# Nanobody design against a Mycoplasma YokE-like PH domain

A lone histidine on a helix supplied the only aromatic side chain at this site on the YokE-like PH domain-containing protein from Mycoplasma. The site combined that helix with a neighbouring strand, offering aliphatic side chains, charged groups and exposed backbone. All structures and binding effects described here were estimated by computation, and experiments would be needed to confirm them.

Target sequence: MKTKQQIINDLKTNLSDHIDLIDKKEFESLVKFFFDNEEIVELLVVGIENQAWLITLTNQRIFFVKKHNLYNNIIQQYGLEQLKDLRLSSLADQANLTFILNNDQTIRAEEISLNQAQSLAKKIARAHISWMSEINNKVIKPK

Starting nanobody: EVQLVESGGGVVQPGGSLRLSCVASRIDVEFNLMAWYRQTPGNQRDWLATISILGNTNYADSVKGRFTVSRDNAKNTVYLQMNSLRPEDTALYYCRDEDYDYWGQGTLVTVSS

Here is the predicted structure of the unmutated complex.
């Protein structure tokens, strides 16, 4: 289990390739507000509506992060329990990954290699099962 | 080319059980919406069940509670467990990839005394 400082150190290493896409200091600050036992599972740059976004998958949430201006990001976040379904479509080596939320809202991540999309989908499915199991185990009914 | 090969059909008495298998090649069942359908002579193929990337399952009302769809990603196989079989379940059963509209050849299930 990683401390928040360990998560920040891993993020600095992984974000070096994405330095122009987000405000790194603001995003590192977001890690300070991770829930207990929340850790980053994957980072992936995708296209959404012709703009570059950073997907951040944790064991509890999915974040979509895009640079807004010099000092701010747009951050959309969803608990994994809000994910109703996930669809993958591909043509040749390119893929789209569609997130379907419980309210039937969709987010279509594009401009991803097939290997990247499959890797992310597998990690999402594993994290989703684990998280749903964890939150369901917290429900105890008295007699 | 994509191939879906169903197996496990046969003759069974009412109240009996069968497990159908669908082995896929050149697609990964893990990353596709996979489905089971059935067809009786002279009729359209009827949807029965689906299983998604997240492992979510959905069923037609006619089979809910009796049929269970599952998959084994390591074997690239989708299953349909059919319990409490009835004569009206007699049909040719098909596996389908919903995302790309690939169909298997079907496996025959006959439920009779």

Residues were numbered sequentially along each chain, not by an antibody scheme. In the starting model, the binder's CDR1 lay against the target helix around Gln118 to Lys122, CDR2 reached from the strand to the target's His128, and CDR3 met the strand at Arg87 and Ser90. Each trial made replacements in the parent, meaning the best binder design up to that point.

## The contacts of the three loops

Trial 1 made D28S+F31L in CDR1. The binder's Asp28 had grazed the target's Gln118, while Phe31 had rested on the target's Leu88, Gln118 and Ala121. The result was a predicted loss, and the starting design remained the parent. The variant could not be placed reliably, so contacts did not show whether the missing charge or the missing ring mattered.

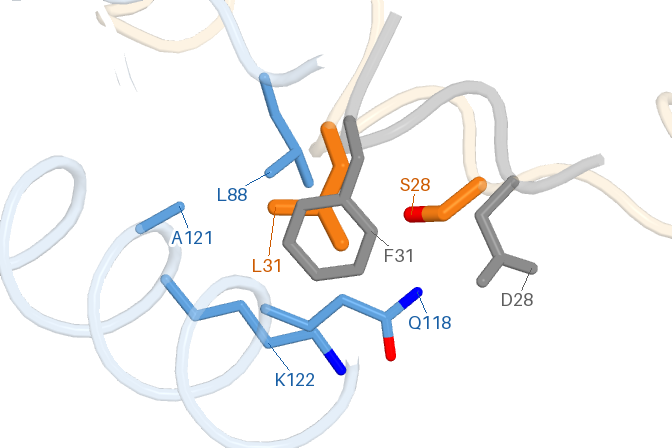
D28S+F31L near target Leu88, Gln118, Ala121 and Lys122, with old side chains in gray, new ones in orange and target residues in blue. Only one of the repeated predictions is pictured each time, with dashes for its possible hydrogen bonds; the text follows the consensus of the predictions, so the two can differ.

Trial 2 changed all three loops with L33M+L54K+Y100K. The binder's Leu33 had brushed target Arg87, and its Tyr100 had hydrogen-bonded to the backbone of target Ser90. Its Leu54 had sat between strand and helix, among target Leu83, Asp85, Leu86, Ala125 and His128. A large predicted loss followed, with no dependable model of the complex. Burying a lysine charge in that mostly nonpolar recess was one plausible cost.

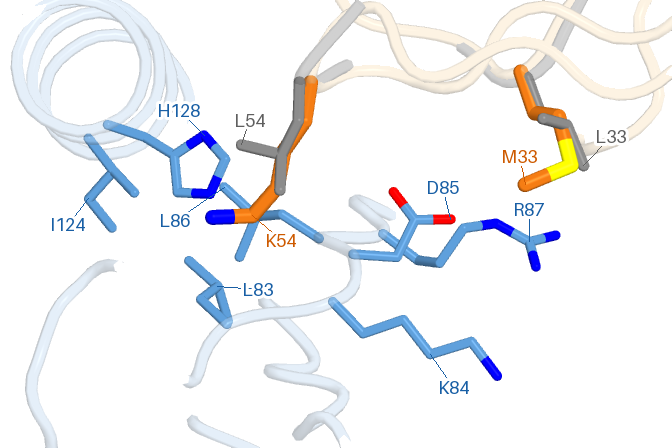
L33M+L54K laid onto the parent's pose, beside target Leu83 to Arg87, Ile124 and His128.

In trial 3, F31K+Y100T replaced the binder ring that lay on target Leu88, Gln118 and Ala121, along with the tyrosine bonded to target Ser90. The predicted loss was large. No pose was trustworthy, but giving up aromatic side chains in two loops at once may have removed too much packing surface.

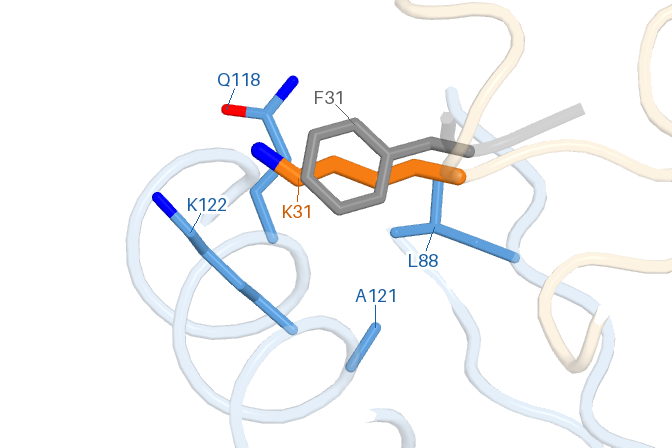
F31K with target Leu88, Gln118, Ala121 and Lys122.

## The strand edge and the recess beside it

Trial 4 combined L33F+N56S. The binder's Leu33 had made only light contact with target Arg87, and its Asn56 had formed a hydrogen bond to the backbone of target Lys84. This pair gave a predicted loss. Phe33 now packed against the arginine, but Ser56 scarcely reached the lysine. The shorter side chain probably could not span the gap to the backbone, and the added packing apparently did not compensate.

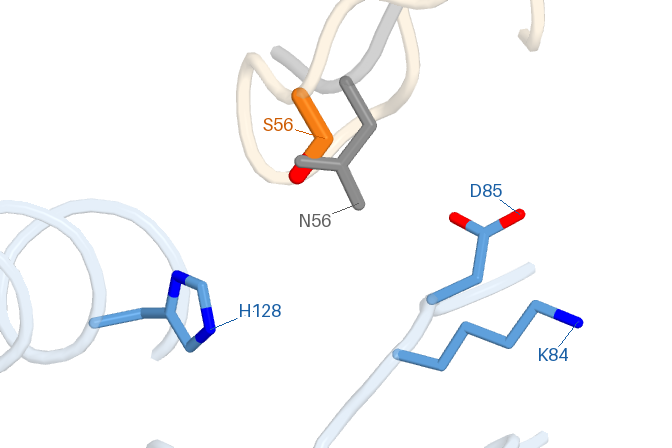
N56S with target Lys84, Asp85 and His128.

Trial 5 rewrote the middle of CDR2 with S52K+I53V+L54Q. In the parent, Ser52 had hydrogen-bonded to target Asp85, Ile53 had lain across target Leu86 and Arg87, and Leu54 had occupied the recess. The outcome was a large predicted loss, and the binding orientation became uncertain. Lysine could in principle pair with the aspartate, but trimming one hydrophobic side chain and making its neighbour polar likely outweighed any such benefit.

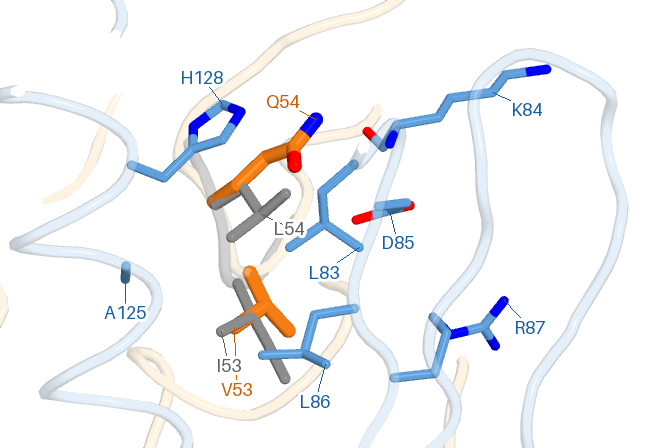
I53V+L54Q superimposed on the parent's pose, with target Leu83 to Arg87, Ala125 and His128.

Trial 6 introduced E30F+S52A+I53F. The binder's Glu30 had leaned on target Lys122, while its Ser52 and Ile53 had engaged the target strand from Asp85 to Arg87. These replacements brought a large predicted loss and no settled pose. Alanine could not keep the serine's hydrogen bond, and the new rings may have been too bulky, though the effects were not separated.

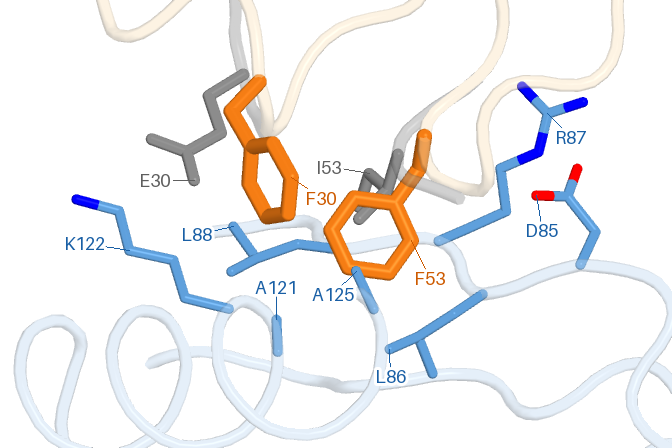
E30F+I53F with target Asp85 to Leu88, Ala121, Lys122 and Ala125.

D28K+L54F, in trial 7, reversed a binder charge at the fringe of target Gln118 and enlarged the leucine lying between target Leu86 and His128. A large loss was predicted. With no credible placement, the cause stayed open: the recess may have been too tight for a rigid ring, or the new lysine may have been repelled by target Lys122.

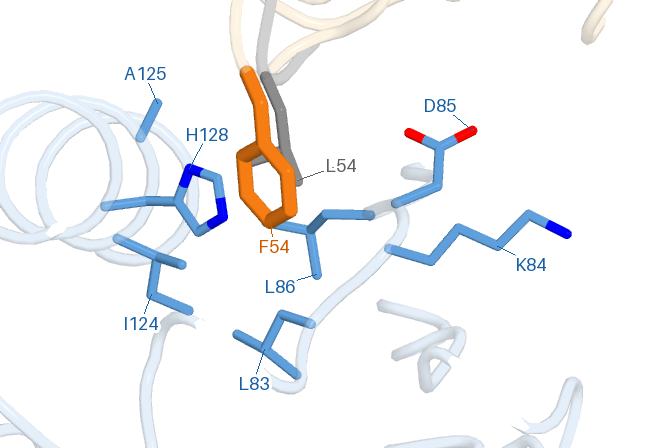
L54F with target Leu83 to Leu86, Ile124, Ala125 and His128.

## The helix face under CDR1

Trial 8 made F31H+D99E+Y100P. The binder's Phe31 had covered the patch around target Ala121, its Asp99 had formed a salt bridge with target Arg87, and its Tyr100 had bonded to target Ser90. The variant showed a large predicted loss and could not be positioned with confidence. Glutamate kept the charge but altered its reach, proline may have distorted CDR3, and histidine offered a more polar ring.

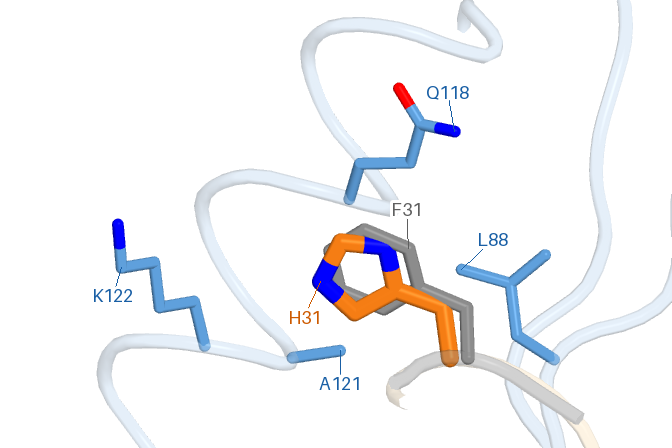
F31H with target Leu88, Gln118, Ala121 and Lys122.

Trial 9 used two close analogues, F31Y+N56D, at the binder ring beside target Leu88 and Ala121 and at the amide bonded to the backbone of target Lys84. The predicted loss was again large, leaving no reliable contacts to inspect. An aspartate side chain cannot normally donate a hydrogen bond to a backbone carbonyl, which was one possible explanation. The tyrosine hydroxyl may also have lacked room.

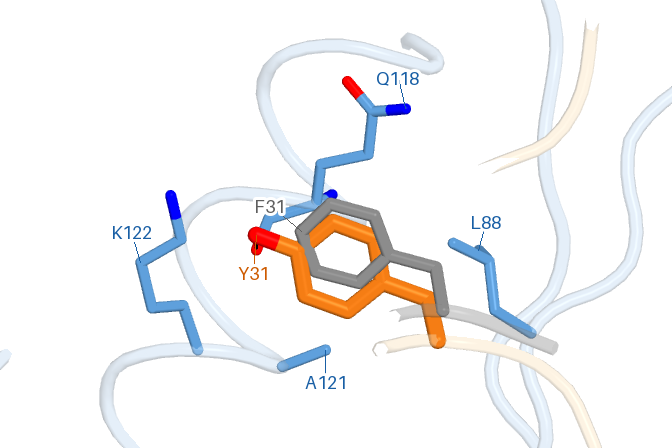
F31Y with target Leu88, Gln118, Ala121 and Lys122.

Trial 10, D28S+F31L+L33I, repeated the replacements of trial 1 near target Gln118 and also changed the binder leucine that skimmed target Arg87. It produced a predicted loss, again without a well-defined pose. Isoleucine evidently did not rescue the other two replacements, and the starting design was still the parent.

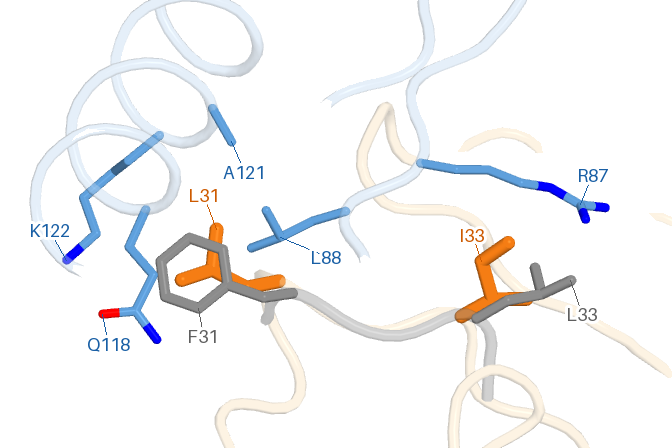
F31L+L33I with target Arg87, Leu88, Gln118, Ala121 and Lys122.

## CDR2 and its flanking contacts

Trial 11 applied F31N+I53T+L54R to three hydrophobic binder residues, which had together covered much of the target strand and the adjoining helix. A large predicted loss resulted. No convincing complex emerged, probably because polar and charged groups are costly to strip of water and press against leucine and alanine surfaces.

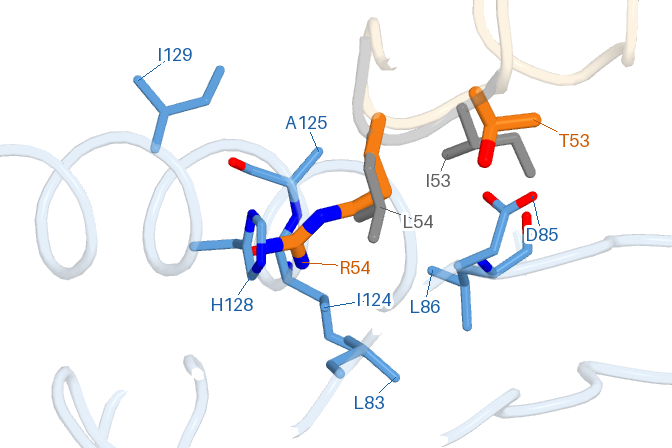
I53T+L54R laid onto the parent's pose, with target Leu83, Asp85, Leu86, Ile124, Ala125, His128 and Ile129.

Trial 12 paired F31L+S52N. The binder's Phe31 had touched target Leu88, Gln118 and Ala121, and its Ser52 had hydrogen-bonded to target Asp85. This was a predicted gain, and the variant became the parent. Asn52 kept the bond to Asp85, packed against it and also bonded to the backbone of target Lys84. Leu31 retained the ring's partners and added target Lys122. Elsewhere, binder Asp28 and Glu30 formed salt bridges with target Lys122 and Arg126, respectively, and binder Leu54 exchanged contact with target Ala125 for Lys84.

The longer amide, able to reach both side chain and backbone, was the likelier source of the gain, since F31L had twice appeared in losing variants. Both of those also carried D28S, however, so neither replacement was isolated.

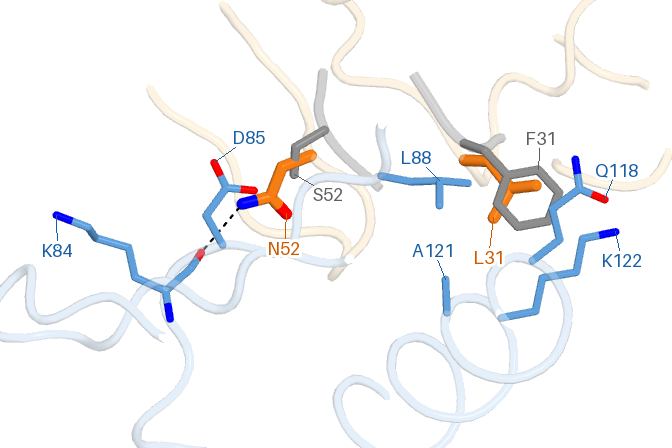
F31L+S52N with target Lys84, Asp85, Leu88, Gln118, Ala121 and Lys122.

Trial 13 made N56A+Y100H. In the new parent, Asn56 had bonded to the backbone of target Leu83 and Lys84, while Tyr100 had only brushed target Leu88, Ser89 and Ser90. The pair caused a large predicted loss and was dropped. Neither new residue held a steady contact, and a backbone hydrogen bond from binder Leu54 to target His128 disappeared. Taken with trials 4 and 9, this suggested that the Asn56 amide helped fasten CDR2 to the target.

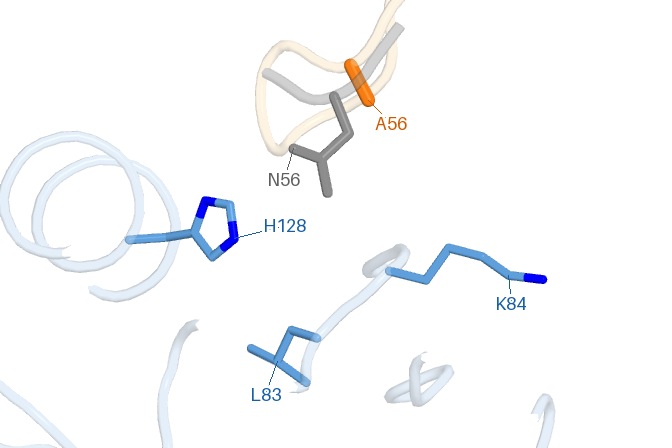
N56A with target Leu83, Lys84 and His128.

Trial 14 brought in L31F+L33T+G55F. The binder's Leu31 had lain on target Leu88, Gln118, Ala121 and Lys122, its Leu33 had grazed target Arg87, and its Gly55 had lacked any lasting contact. A predicted gain made this the next parent. Phe55 reached target Ile129, the restored Phe31 kept the leucine's partners, and Thr33 stayed marginal. Binder Leu54 moved its contact back from target Lys84 to Ala125, and the salt bridges gained in trial 12 were lost. Covering the nonpolar isoleucine with a ring was a reasonable explanation, although G55F was never tested alone.

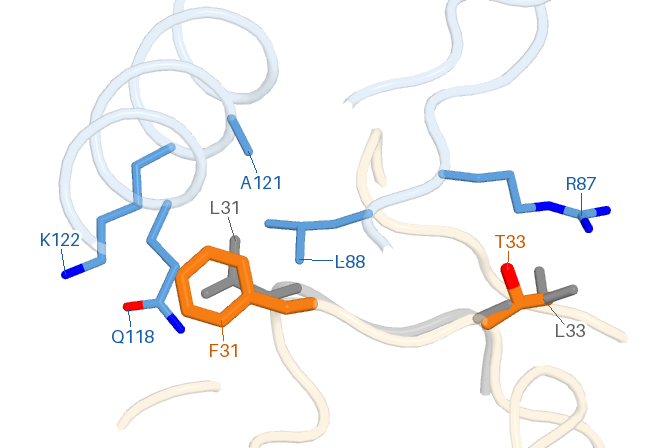
L31F+L33T with target Arg87, Leu88, Gln118, Ala121 and Lys122.

## The recess at His128 and the strand contacts

Trial 15 combined L54A+D99E. In this parent, Leu54 had been surrounded by target Leu83, Asp85, Leu86, Ile124, Ala125 and His128, whereas Asp99 had only just reached target Arg87. The prediction was a large loss, with no secure pose. Alanine's methyl group would probably have left much of the recess empty.

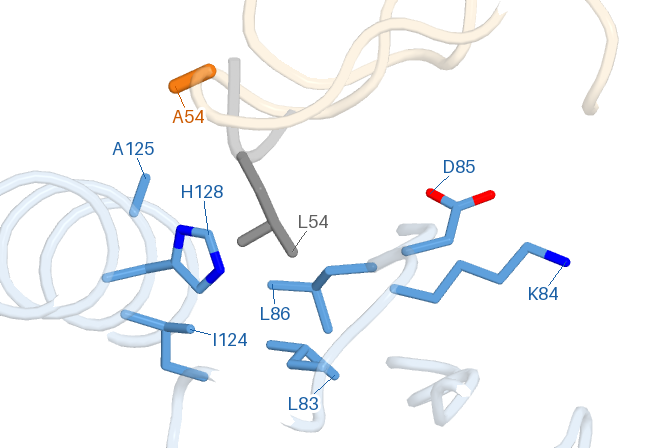
L54A with target Leu83 to Leu86, Ile124, Ala125 and His128.

In trial 16, L54T+D99E changed the same binder leucine in the recess and the same aspartate near target Arg87. It too gave a large predicted loss and an unresolved complex. Threonine may have been too small and polar for the space. D99E was common to this trial and trials 8 and 15, so it could also have contributed.

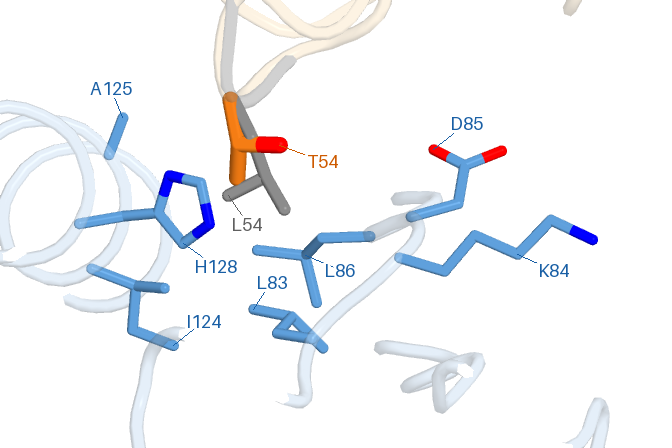
L54T with target Leu83 to Leu86, Ile124, Ala125 and His128.

Trial 17 made L54I+D99Q, again replacing the binder's enclosed leucine and its loosely engaged aspartate. Here a gain was predicted, and both replacements were carried forward. Ile54 kept the leucine's packing partners except target Ile124 and made a backbone hydrogen bond to target His128. Gln99 bonded to the backbone of target Leu88. Binder Asn56 regained its bond to the backbone of target Leu83, while Phe31 lost touch with target Leu88. Isoleucine presumably preserved the nonpolar volume, and glutamine offered a donor that the acids lacked, but their shares of the gain were unknown.

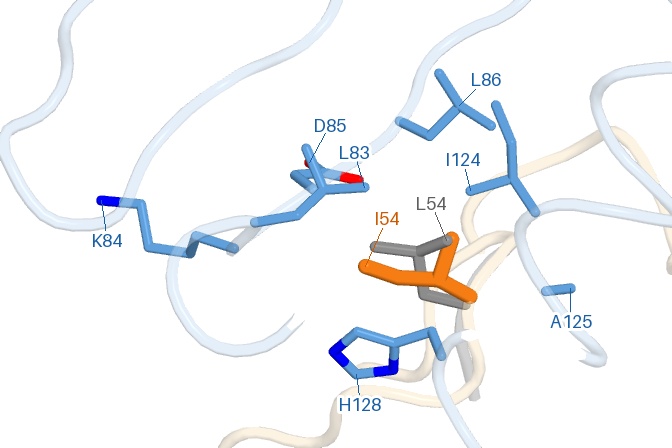
L54I with target Leu83 to Leu86, Ile124, Ala125 and His128.

Trial 18 introduced E30Y+N52H. The binder's Glu30 had rested against target Lys122, and its Asn52 had bonded to target Asp85 and the backbone of Lys84. A large predicted loss left the parent in place. The variant had no reliable pose; a histidine ring may have been unable to match the amide's bonding geometry, and tyrosine removed a negative charge near a basic stretch of helix.

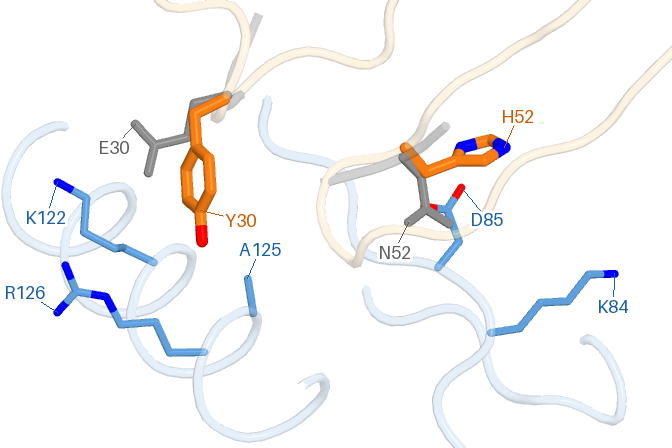
E30Y+N52H with target Lys84, Asp85, Lys122, Ala125 and Arg126.

## The whole interface

The best design came from trial 17 and differed from the start by L33T+S52N+L54I+G55F+D99Q, with position 31 back at phenylalanine. It represented a large predicted gain over the starting nanobody, and its interface was modelled with confidence.

Final nanobody: EVQLVESGGGVVQPGGSLRLSCVASRIDVEFNTMAWYRQTPGNQRDWLATINIIFNTNYADSVKGRFTVSRDNAKNTVYLQMNSLRPEDTALYYCRDEQYDYWGQGTLVTVSS

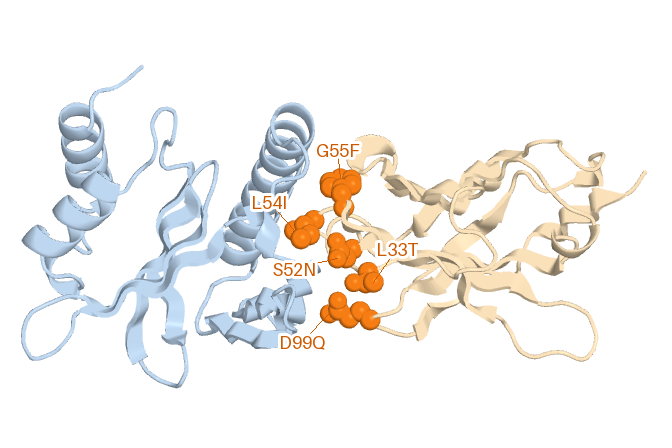
The final complex, with the target in pale blue, the binder in pale orange and side chains that differ from the start as orange spheres.

The predictions favored a binder anchored by CDR2, with a leucine-sized aliphatic side chain at position 54 filling the recess between target Leu86 and His128. Beside it, they favored hydrophobic cover from binder Ile53 on the strand and Phe55 on target Ala125 and Ile129. Neutral amides suited the target's exposed backbone: binder Asn52 and Asn56 along target Leu83 to Asp85, and binder Gln99 at target Leu88. In CDR1, phenylalanine or, in one background, leucine at position 31 covered the helix, with Glu30 beside target Lys122. Salt bridges came and went, and none featured in the final interface.

The predictions disfavored variants with charged, polar, small or aromatic residues at binder position 54, polar residues at 31, or replacements of Asn56. Variants with lysine, alanine or histidine at 52, glutamate at 99, or changes at 28, 30, 53 or 100 also lost. Because every trial combined replacements, these warnings were firmest where losses recurred and the contacts agreed, above all at binder positions 54 and 56.